An asparagine in one of the target's loops stood out at this site, with residues from two heavy-chain loops of the starting antibody gathered around it. The target was a winged helix-turn-helix transcriptional regulator from Bacillales, possibly just one domain of it, and the binder was an antibody Fv.

The target: MTCVNDKGQLSPTQRKLLEVIDNNSLSIEKISEQTGLPMFKVRSNLREMNQNGIILEQDGLYRINP

The starting design: VH: QVQLQQPGTELVNPGASLKMSCKTSGYTFNNLYIHWVKQTPGQGLEWIGAITLQSGSTSYSQKFKGKATLTTDTSSSTAYMQLSSLTSEDSAVYYCARSKLLAMGYWGQGTSVTVSS VL: QIVLTQSPSSLAVSVGEKVTLSCKSSQSLVRPQNGYVYLAWYQQKSGRSPKLLLHWLSIRDSGVPDRFTGSGSGTDFTLTISSVKAEDLAVYYCQQTHNGISTFGGGTKLEIK

Predicted structure:
């Protein structure tokens, strides 16, 4: 259904992004390619997820915050 | 389908070392973890440690430092665990498991280790 | 290290009953960085490998029936089976990861009357 914390729910798009970066640090370009989502949608969702600490960014690569 | 291949049974002498394998099919992931878990009757599941398949980076339960050593061979997508100085307390089923969204999503069938007395 | 204490150690219920299994942590599992709880639940049937049921507190793994739900806060967590079926006979374990170190609870054995 949905992931929930005290800060809110993840959208269906954000859940798809988590699945794509499962066990991988990937660039926005690779995430867009693998999800089929446009770059602007990937970028905006990754920014939101990074701000709330569910993912990490380093050197242009994104991964789940372990 | 993701499968982790483990040998089924190992019989070993006390004081020996044993190296067991865990081969996972299909993937090259840069952050994939292989976890190792011990199970003895009455004690349930005990986490031993984990290793990143590509980098070889490890973490260990304090209890198993000095007992277990985790390594990988990335060219064959195989993780290894070596148990040293075996005693009867090491007789157990040992599972490997593959990470999925920070949990242990895929499990091998386990290696049953018997240390003869 | 973080200790997970599961209760009860065993219980027996009839098919169709609601079951609630407890997992208590020695310290908060709420990640201060993001507010999420990375707690997982596993089902292990006799002679079989453990099977992931839930992760991230409440997300069901693929193929897990919706009668299994996870909840909790801080240090107190529950696995709920809304209407038990005969095939739910198993031992259930909770598990957490903190700073790269995982621990399991001691397990709860669910029996069917």
């Amino acid at each position: 259904m949905t992931c929930v914390n005290d800060k809110g729910q993840l959208s269906p798009t954000q859940r798809k992004l988590l699945e794509v970066i499962d066990n991988n640090s990937l660039s926005i370009e690779k995430i867009s390619e693998q999800t089929g989502l446009p770059m602007f949608k990937v970028r905006s969702n990754l920014r939101e997820m990074n701000q709330n600490g569910i993912i990490l960014e380093q050197d242009g690569l994104y991964r789940i915050n372990p | 389908q993701v499968q982790l291949q483990q040998p089924g049974t190992e019989l070993v002498n006390p004081g020996a070392s044993l190296k067991m394998s865990c081969k996972t099919s299909g993937y090259t992931f840069n952050n994939l973890y292989i976890h190792w878990v011990k199970q003895t009757p009455g004690q349930g599941l005990e986490w031993i440690g984990a290793i990143t398949l590509q980098s070889g980076s490890t973490s260990y339960s304090q209890k198993f430092k000095g007992k277990a050593t985790l390594t990988t061979d990335t060219s064959s997508s195989t993780a290894y665990m070596q148990l040293s100085s075996l005693t009867s307390e090491d007789s157990a089923v040992y599972y490997c498991a593959r990470s999925k969204l920070l949990a242990m999503g895929y499990w091998g069938q386990g290696t049953s280790v018997t240390v003869s007395s | 290290q973080i200790v997970l204490t599961q209760s009860p150690s065993s219980l027996a219920v009839s098919v169709g009953e609601k079951v609630t299994l407890s997992c208590k942590s020695s310290q908060s599992l709420v990640r201060p960085q993001n507010g999420y709880v990375y707690l997982a639940w596993y089902q292990q049937k006799s002679g079989r490998s453990p099977k992931l049921l839930l992760h991230w507190l409440s997300i069901r793994d693929s193929g897990v029936p919706d009668r299994f739900t996870g909840s909790g806060s801080g240090t107190d967590f529950t696995l709920t089976i809304s209407s038990v079926k005969a095939e739910d006979l198993a031992v259930y374990y909770c598990q957490q990861t903190h700073n790269g170190i995982s621990t399991f609870g001691g397990g709860t054995k669910l029996e069917i009357k």

Numbering runs sequentially along each chain. Residues marked heavy or light are the binder's, and all others are the target's, including that asparagine, Asn23. Every structure, and every gain, loss or tie in binding, was computed rather than measured.

## Design 1

We begin with heavy Leu32 to Ala, heavy Met104 to Leu, light Arg31 to Lys and light Gly35 to Asn. Heavy Leu32 had rested on Asn23, and light Arg31 had hydrogen-bonded to the Pro66 backbone. The other two made little or no contact.

Introducing these changes decreased predicted affinity, so the start remained the working design. Light Lys31 only brushed Pro66, and heavy Asn30 lost its bonds to Asn24 and Ser25. Either loss may have mattered.

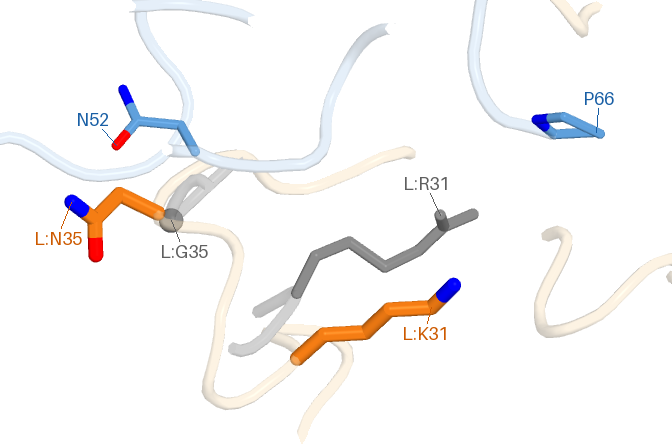
Light Gly35 to Asn and Arg31 to Lys with Asn52 and Pro66, old side chains gray, new ones orange and target residues blue. Throughout, dashed lines are the polar contacts of just the one model drawn; the text goes by what most predictions agree on, which may be fewer bonds.

## Design 2

Next came heavy Asn31 to Leu and light Ile59 to Asn. Heavy Asn31 had paired backbones with Asn23, leaned on it and Arg63, and bonded to Ser25. Light Ile59 had no steady contact.

The computed verdict was improved binding, and this became the working design. Heavy Leu31 traded the Ser25 bond for packing on Asn24. Light Asn59 bonded to the backbones of Gly8 and Leu10, plausibly helping because an amide can satisfy exposed backbone groups as isoleucine cannot.

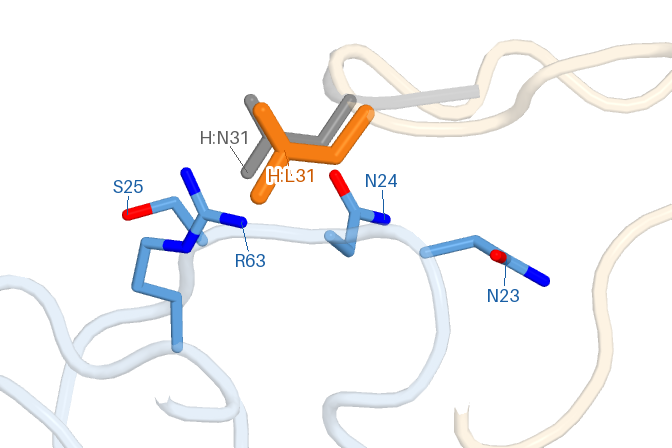
Heavy Asn31 to Leu with Asn23, Asn24, Ser25 and Arg63.

## Design 3

The changes were heavy Phe29 to Ile, heavy Lys100 to Gly, light Arg31 to His and light Tyr36 to Phe. Respectively, the old residues had covered Asn23 and Asn24, grazed Asp22, bonded to Pro66, and lain against Lys7, Gly8 and Ile54.

So modified, the binder was predicted to bind about as before, and the working design stayed. The pose shifted, and heavy Ile29 and Leu31 lost hold of Asn23. Light His31 added bonds to Asn65 while light Phe36 kept Ile54, so gains perhaps offset losses.

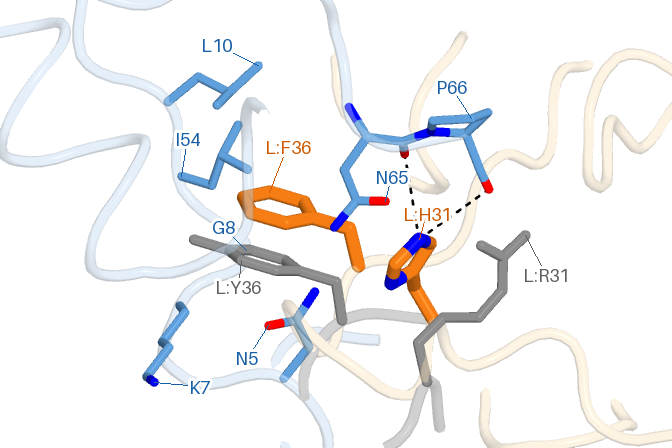
Light Tyr36 to Phe and Arg31 to His with Gly8, Leu10, Ile54, Asn65 and Pro66.

## Design 4

Here we had heavy Asn30 to Lys and heavy Leu31 to His. The first position now only skimmed the Asn23 loop, while the second paired backbones with Asn23 and packed against Asn23, Asn24 and Arg63.

Through these changes predicted affinity rose, and both entered the working design. Heavy Lys30 formed its own backbone bond with Asn23. Heavy His31 kept the packing and restored the Ser25 bond, probably because its ring offers both a broad surface and polar nitrogens.

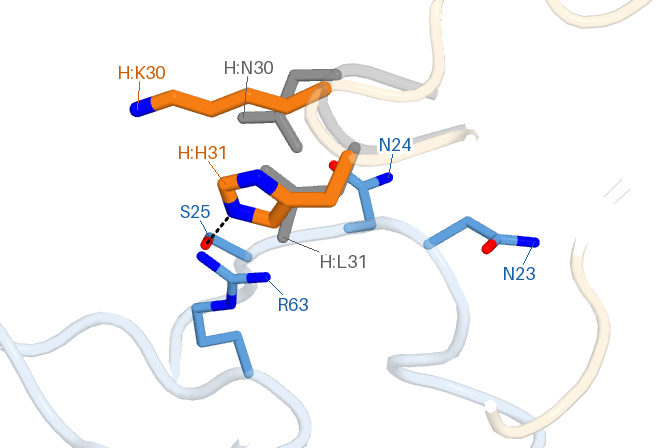
Heavy Leu31 to His and Asn30 to Lys with Asn23, Asn24, Ser25 and Arg63.

## Design 5

Now to the third heavy loop, with heavy Ser99 to Gln and heavy Lys100 to Asn. The serine had bonded to Asn23 through both backbone and side chain, and the lysine had grazed Asp22.

Introducing the pair sharply decreased predicted affinity, and it was dropped. Heavy Gln99 bonded to Asp22 and Asn23 but lost the backbone bond, and heavy Phe29 and Lys30 let go of Asn23. The longer side chain may have crowded this spot.

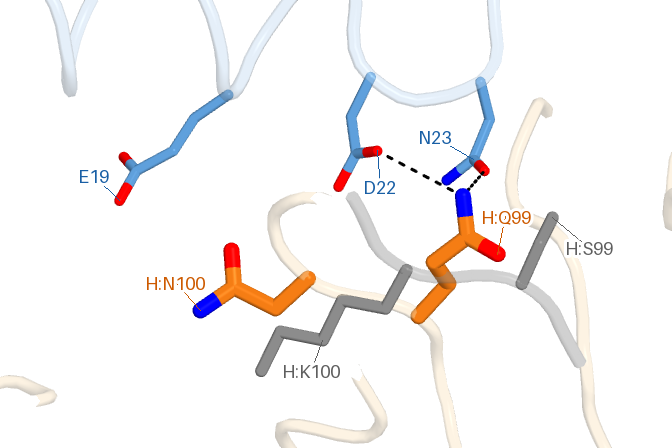
Heavy Ser99 to Gln and Lys100 to Asn with Glu19, Asp22 and Asn23.

## Design 6

Heavy Ser99 to Arg came with light Gln33 to Tyr, Ser58 to Asn and Arg60 to Thr. Beyond the heavy serine's hold on Asn23, light Gln33 had brushed Asn52, light Ser58 had brushed Gly8 and Gln9, and light Arg60's backbone had bonded to Arg15.

The computed verdict was much worse binding, so nothing was kept. Light Thr60 preserved its bond, but heavy Arg99 abandoned Asn23 for the Asp22 backbone, the likeliest cost.

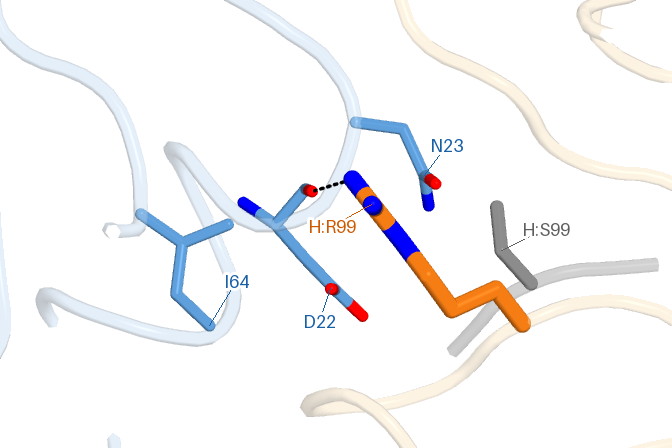
Heavy Ser99 to Arg with Asp22, Asn23 and Ile64.

## Design 7

Light Gln33 to Asn and light Ser58 to Asn altered two fringe residues, lying loosely by Asn52 and by Gly8 and Gln9.

This binder was expected to bind much as before, and the working design stood. Light Asn33 merely grazed Asn65, and light Asn58 bonded to Gln9 without evident benefit. That suggested light Asn58 had not been the main problem in design 6.

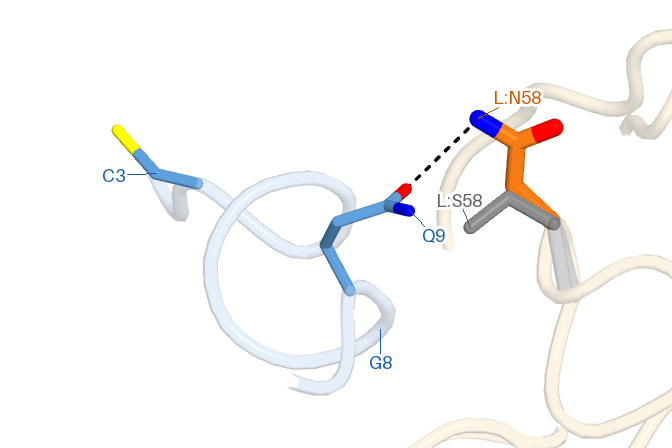
Light Ser58 to Asn with Cys3, Gly8 and Gln9.

## Design 8

This design combined heavy Lys100 to His, heavy Leu101 to Lys, light Asn34 to Arg and light Asn59 to Thr. Heavy Lys100 had grazed Asp22, while heavy Leu101 had nestled against Arg15, Leu18, Glu19 and Asp22. Light Asn34 and Asn59 had bonded to the backbones of Gly53 and Gly8.

With these changes modelled affinity fell steeply, and none was retained. In a shifted pose, heavy Lys101 made a salt bridge with Glu19 but left Arg15 and Leu18, and both glycine bonds vanished. The new charge pair apparently could not repay those losses.

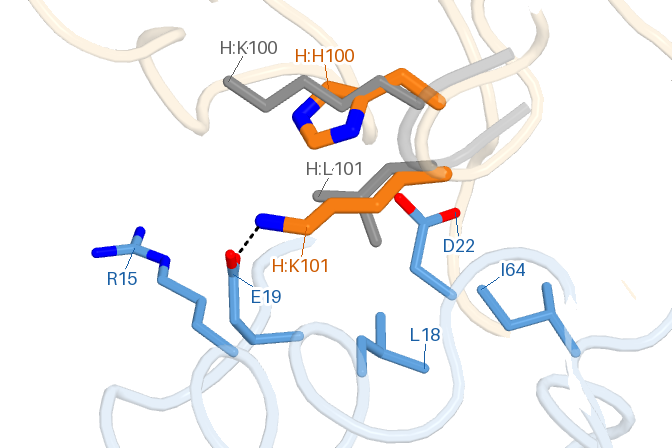
Heavy Leu101 to Lys and Lys100 to His with Arg15, Leu18, Glu19 and Asp22.

## Design 9

Then came heavy Thr28 to Met, Lys30 to Arg and Leu102 to Lys, plus light Tyr38 to Phe. Heavy Lys30 had bonded to Asn23, and heavy Leu102 had sat on Ile64 and Pro66. Heavy Thr28 had skimmed Asn24, and light Tyr38 had skimmed Ile54 and Asn65.

Introducing them decreased predicted affinity, leaving the working design in place. Heavy Arg30 lost the Asn23 bond, and light Arg31 and Asn34 lost theirs. Heavy Lys102 bonded to the Asn65 backbone but left Pro66, a nonpolar surface that probably suited leucine better.

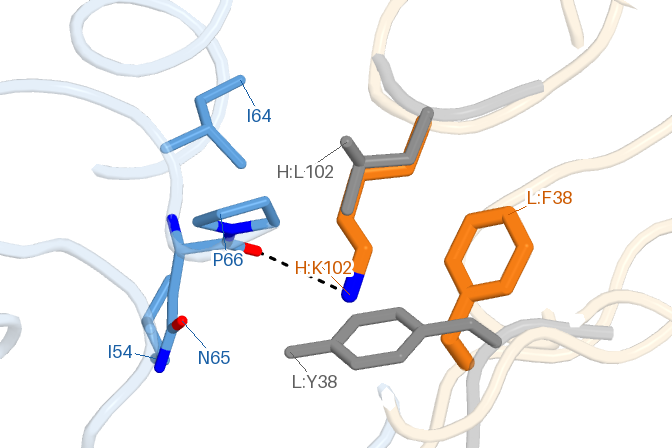
Heavy Leu102 to Lys and light Tyr38 to Phe with Ile54, Ile64, Asn65 and Pro66.

## Design 10

Consider next heavy Phe29 to Leu, Lys30 to Thr, His31 to Phe and Leu32 to Pro. All had touched Asn23, and the histidine had also reached Asn24, Ser25 and Arg63.

The computed verdict was far worse binding, and the set was discarded. Heavy Thr30 gained bonds to Asn24, but heavy Leu29 lost that residue and heavy Pro32 scarcely met Asn23. Heavy Phe31, lacking polar ring atoms, lost the Ser25 bond, and it also left Arg63. Proline may additionally have constrained the loop.

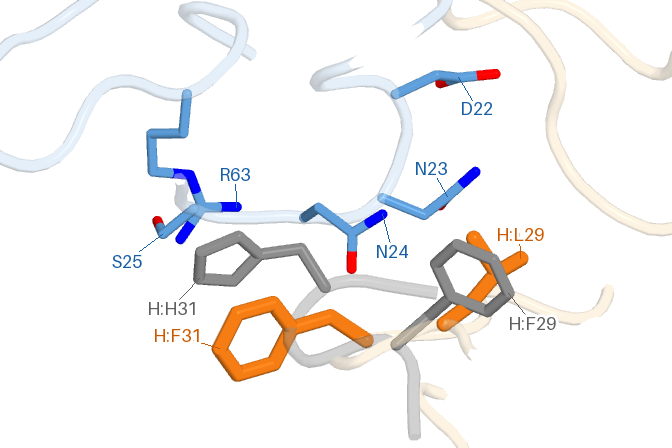
Heavy His31 to Phe and Phe29 to Leu with Asn23, Asn24, Ser25 and Arg63.

## Design 11

Heavy Met104 to Leu accompanied light Gln33 to Asn, Gly35 to Asn and Thr97 to Gln. Light Gln33 had brushed Asn52 and light Gly35 had brushed Lys7. The others had no steady contact.

The resulting binder was predicted to bind more readily and became the working design. Light Asn35 packed on Asn52 and bonded to it through backbone and side chain, while light Tyr38 gained a bond to the Asn65 backbone. Light Asn35 seemed the likeliest contributor, though it was not tested alone. In design 1 it had missed Asn52, so its surroundings apparently mattered.

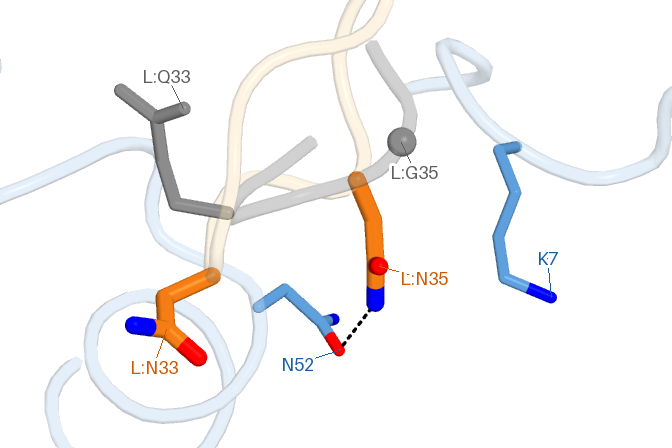
Light Gly35 to Asn and Gln33 to Asn with Lys7 and Asn52.

## Design 12

The changes here were heavy Lys30 to Thr, heavy Leu32 to Pro, light Tyr36 to Met and light Asn59 to Leu. Both heavy residues had touched Asn23. Light Tyr36 had spanned Gly8, Leu10, Asn52 and Ile54, and light Asn59 had held Gly8 and Leu10.

Through them predicted affinity fell a long way, and the working design stayed. The pose moved, light Met36 strayed to Val4 and Asn5, and light Leu59 had no amide to offer Gly8. Heavy His31 also lost Ser25 and Arg63, so both chains probably suffered.

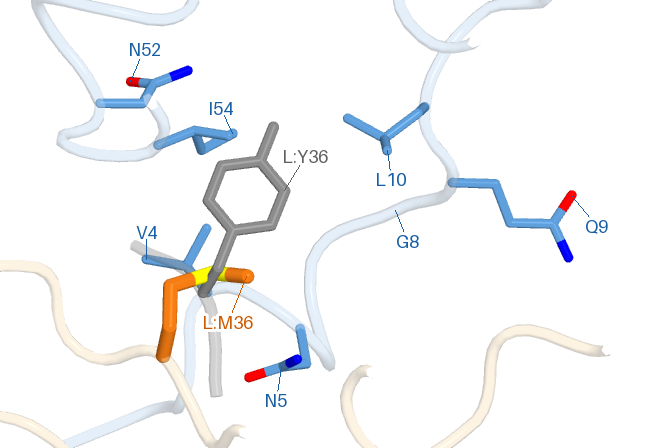
Light Tyr36 to Met with Val4, Asn5, Gly8, Leu10, Asn52 and Ile54.

## Design 13

Heavy Phe29 to Val and Leu101 to Lys joined light Asn34 to Glu and Tyr38 to Leu. In order, these residues had contacted Asn23 and Asn24, the patch around Leu18, Gly53, and Ile54 and Asn65.

Introducing these changes greatly decreased predicted affinity, and they were set aside. No reliable pose emerged, so contacts could not explain the result, although heavy Lys101 had also featured in design 8's decline.

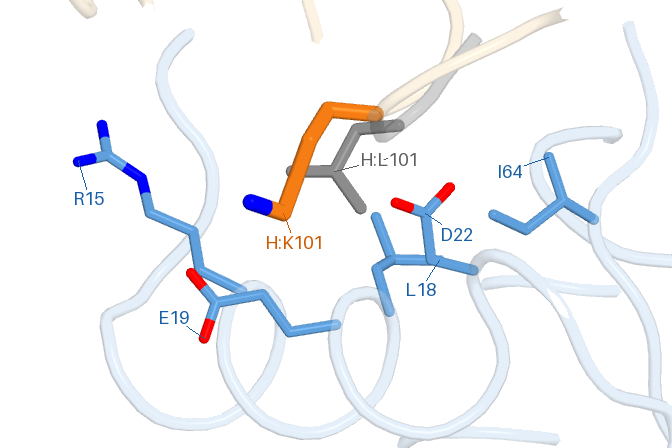
Heavy Leu101 to Lys with Arg15, Leu18, Glu19 and Asp22.

## Design 14

Heavy His31 to Gly and light Tyr36 to Met removed two rings. The histidine had bridged the Asn23 loop and Arg63, and the tyrosine had covered Gly8, Leu10, Asn52 and Ile54.

The computed verdict was much worse binding, and neither change was kept. As the pose shifted, heavy Gly31 retained only its backbone bond and light Met36 only Ile54. Neighboring heavy Lys30 and light Asn35 lost bonds too, suggesting that the rings had helped seat their loops.

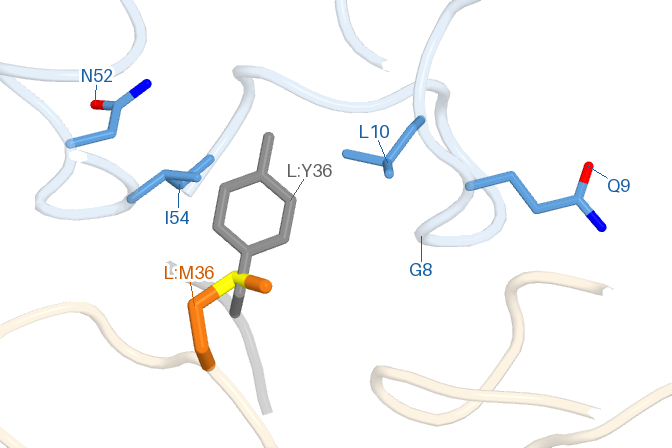
Light Tyr36 to Met with Gly8, Leu10, Asn52 and Ile54.

## Design 15

We turn to heavy Lys100 to Ile, heavy Leu101 to Asp, light Asn35 to Glu and light Tyr38 to Asn. The heavy lysine had grazed Asp22, and the leucine had covered the Leu18 patch. Light Asn35 had gripped Asn52, and light Tyr38 had met Ile54 and Asn65.

This binder was expected to bind far less readily and was not adopted. Its pose was too uncertain to read, but an aspartate beside Glu19 and Asp22 would plausibly be repelled.

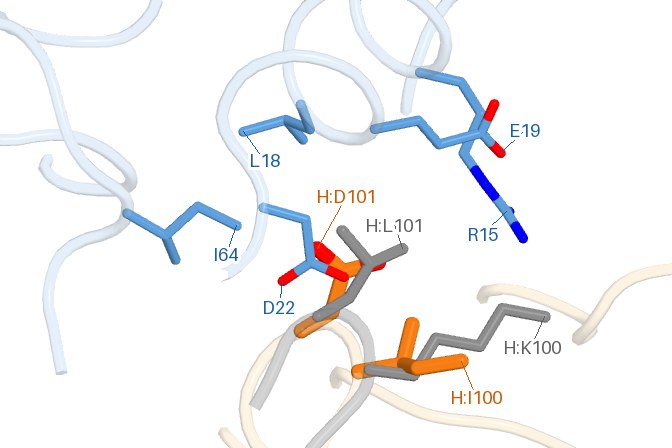
Heavy Leu101 to Asp and Lys100 to Ile, laid onto the earlier design's pose, with Arg15, Leu18, Glu19 and Asp22.

## Design 16

Heavy His31 to Ser and heavy Ser99 to Lys altered two residues bonded to Asn23, the histidine also touching Asn24, Ser25 and Arg63.

With this pair predicted affinity fell, and the working design stood. Heavy Ser31 touched only Asn23. Heavy Lys99 gained a salt bridge with Asp22 but, like glutamine and arginine before it, lost the backbone bond to Asn23, again suggesting that this position needed a small residue.

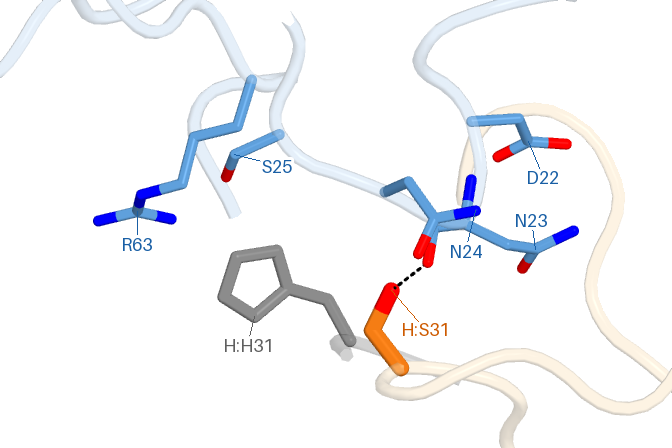
Heavy His31 to Ser with Asn23, Asn24, Ser25 and Arg63.

## What the target favored

The best overall was design 11, predicted to bind far better than the start, with a confidently modelled interface. It carried heavy Lys30, His31 and Leu104, and light Asn33, Asn35, Asn59 and Gln97.

Its sequence: VH: QVQLQQPGTELVNPGASLKMSCKTSGYTFKHLYIHWVKQTPGQGLEWIGAITLQSGSTSYSQKFKGKATLTTDTSSSTAYMQLSSLTSEDSAVYYCARSKLLALGYWGQGTSVTVSS VL: QIVLTQSPSSLAVSVGEKVTLSCKSSQSLVRPNNNYVYLAWYQQKSGRSPKLLLHWLSNRDSGVPDRFTGSGSGTDFTLTISSVKAEDLAVYYCQQQHNGISTFGGGTKLEIK

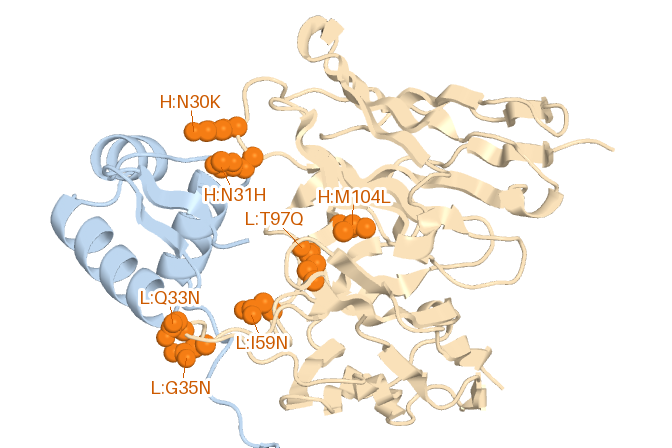
The final complex, target pale blue and binder pale orange, with side chains that differ from the start as orange spheres.

Because changes always came in groups, each position's preference remained an inference. Around Asn23, the predictions favored backbone pairing from heavy Lys30 and His31, that histidine's polar ring reaching Ser25 and Arg63, and a small serine at heavy 99. They favored leucines at heavy 101 and 102, against Leu18 and against Ile64 and Pro66. On the light chain, they favored an aromatic ring at 36 over Leu10 and Ile54, and asparagines at 34, 35 and 59 to bond with Gly53, Asn52 and Gly8.

They disfavored designs with long side chains at heavy 99, charges at heavy 101 or 102, proline at heavy 32, or no ring at light 36. Above all, they favored keeping close packing and backbone hydrogen bonds over trading them for salt bridges with Glu19 or Asp22.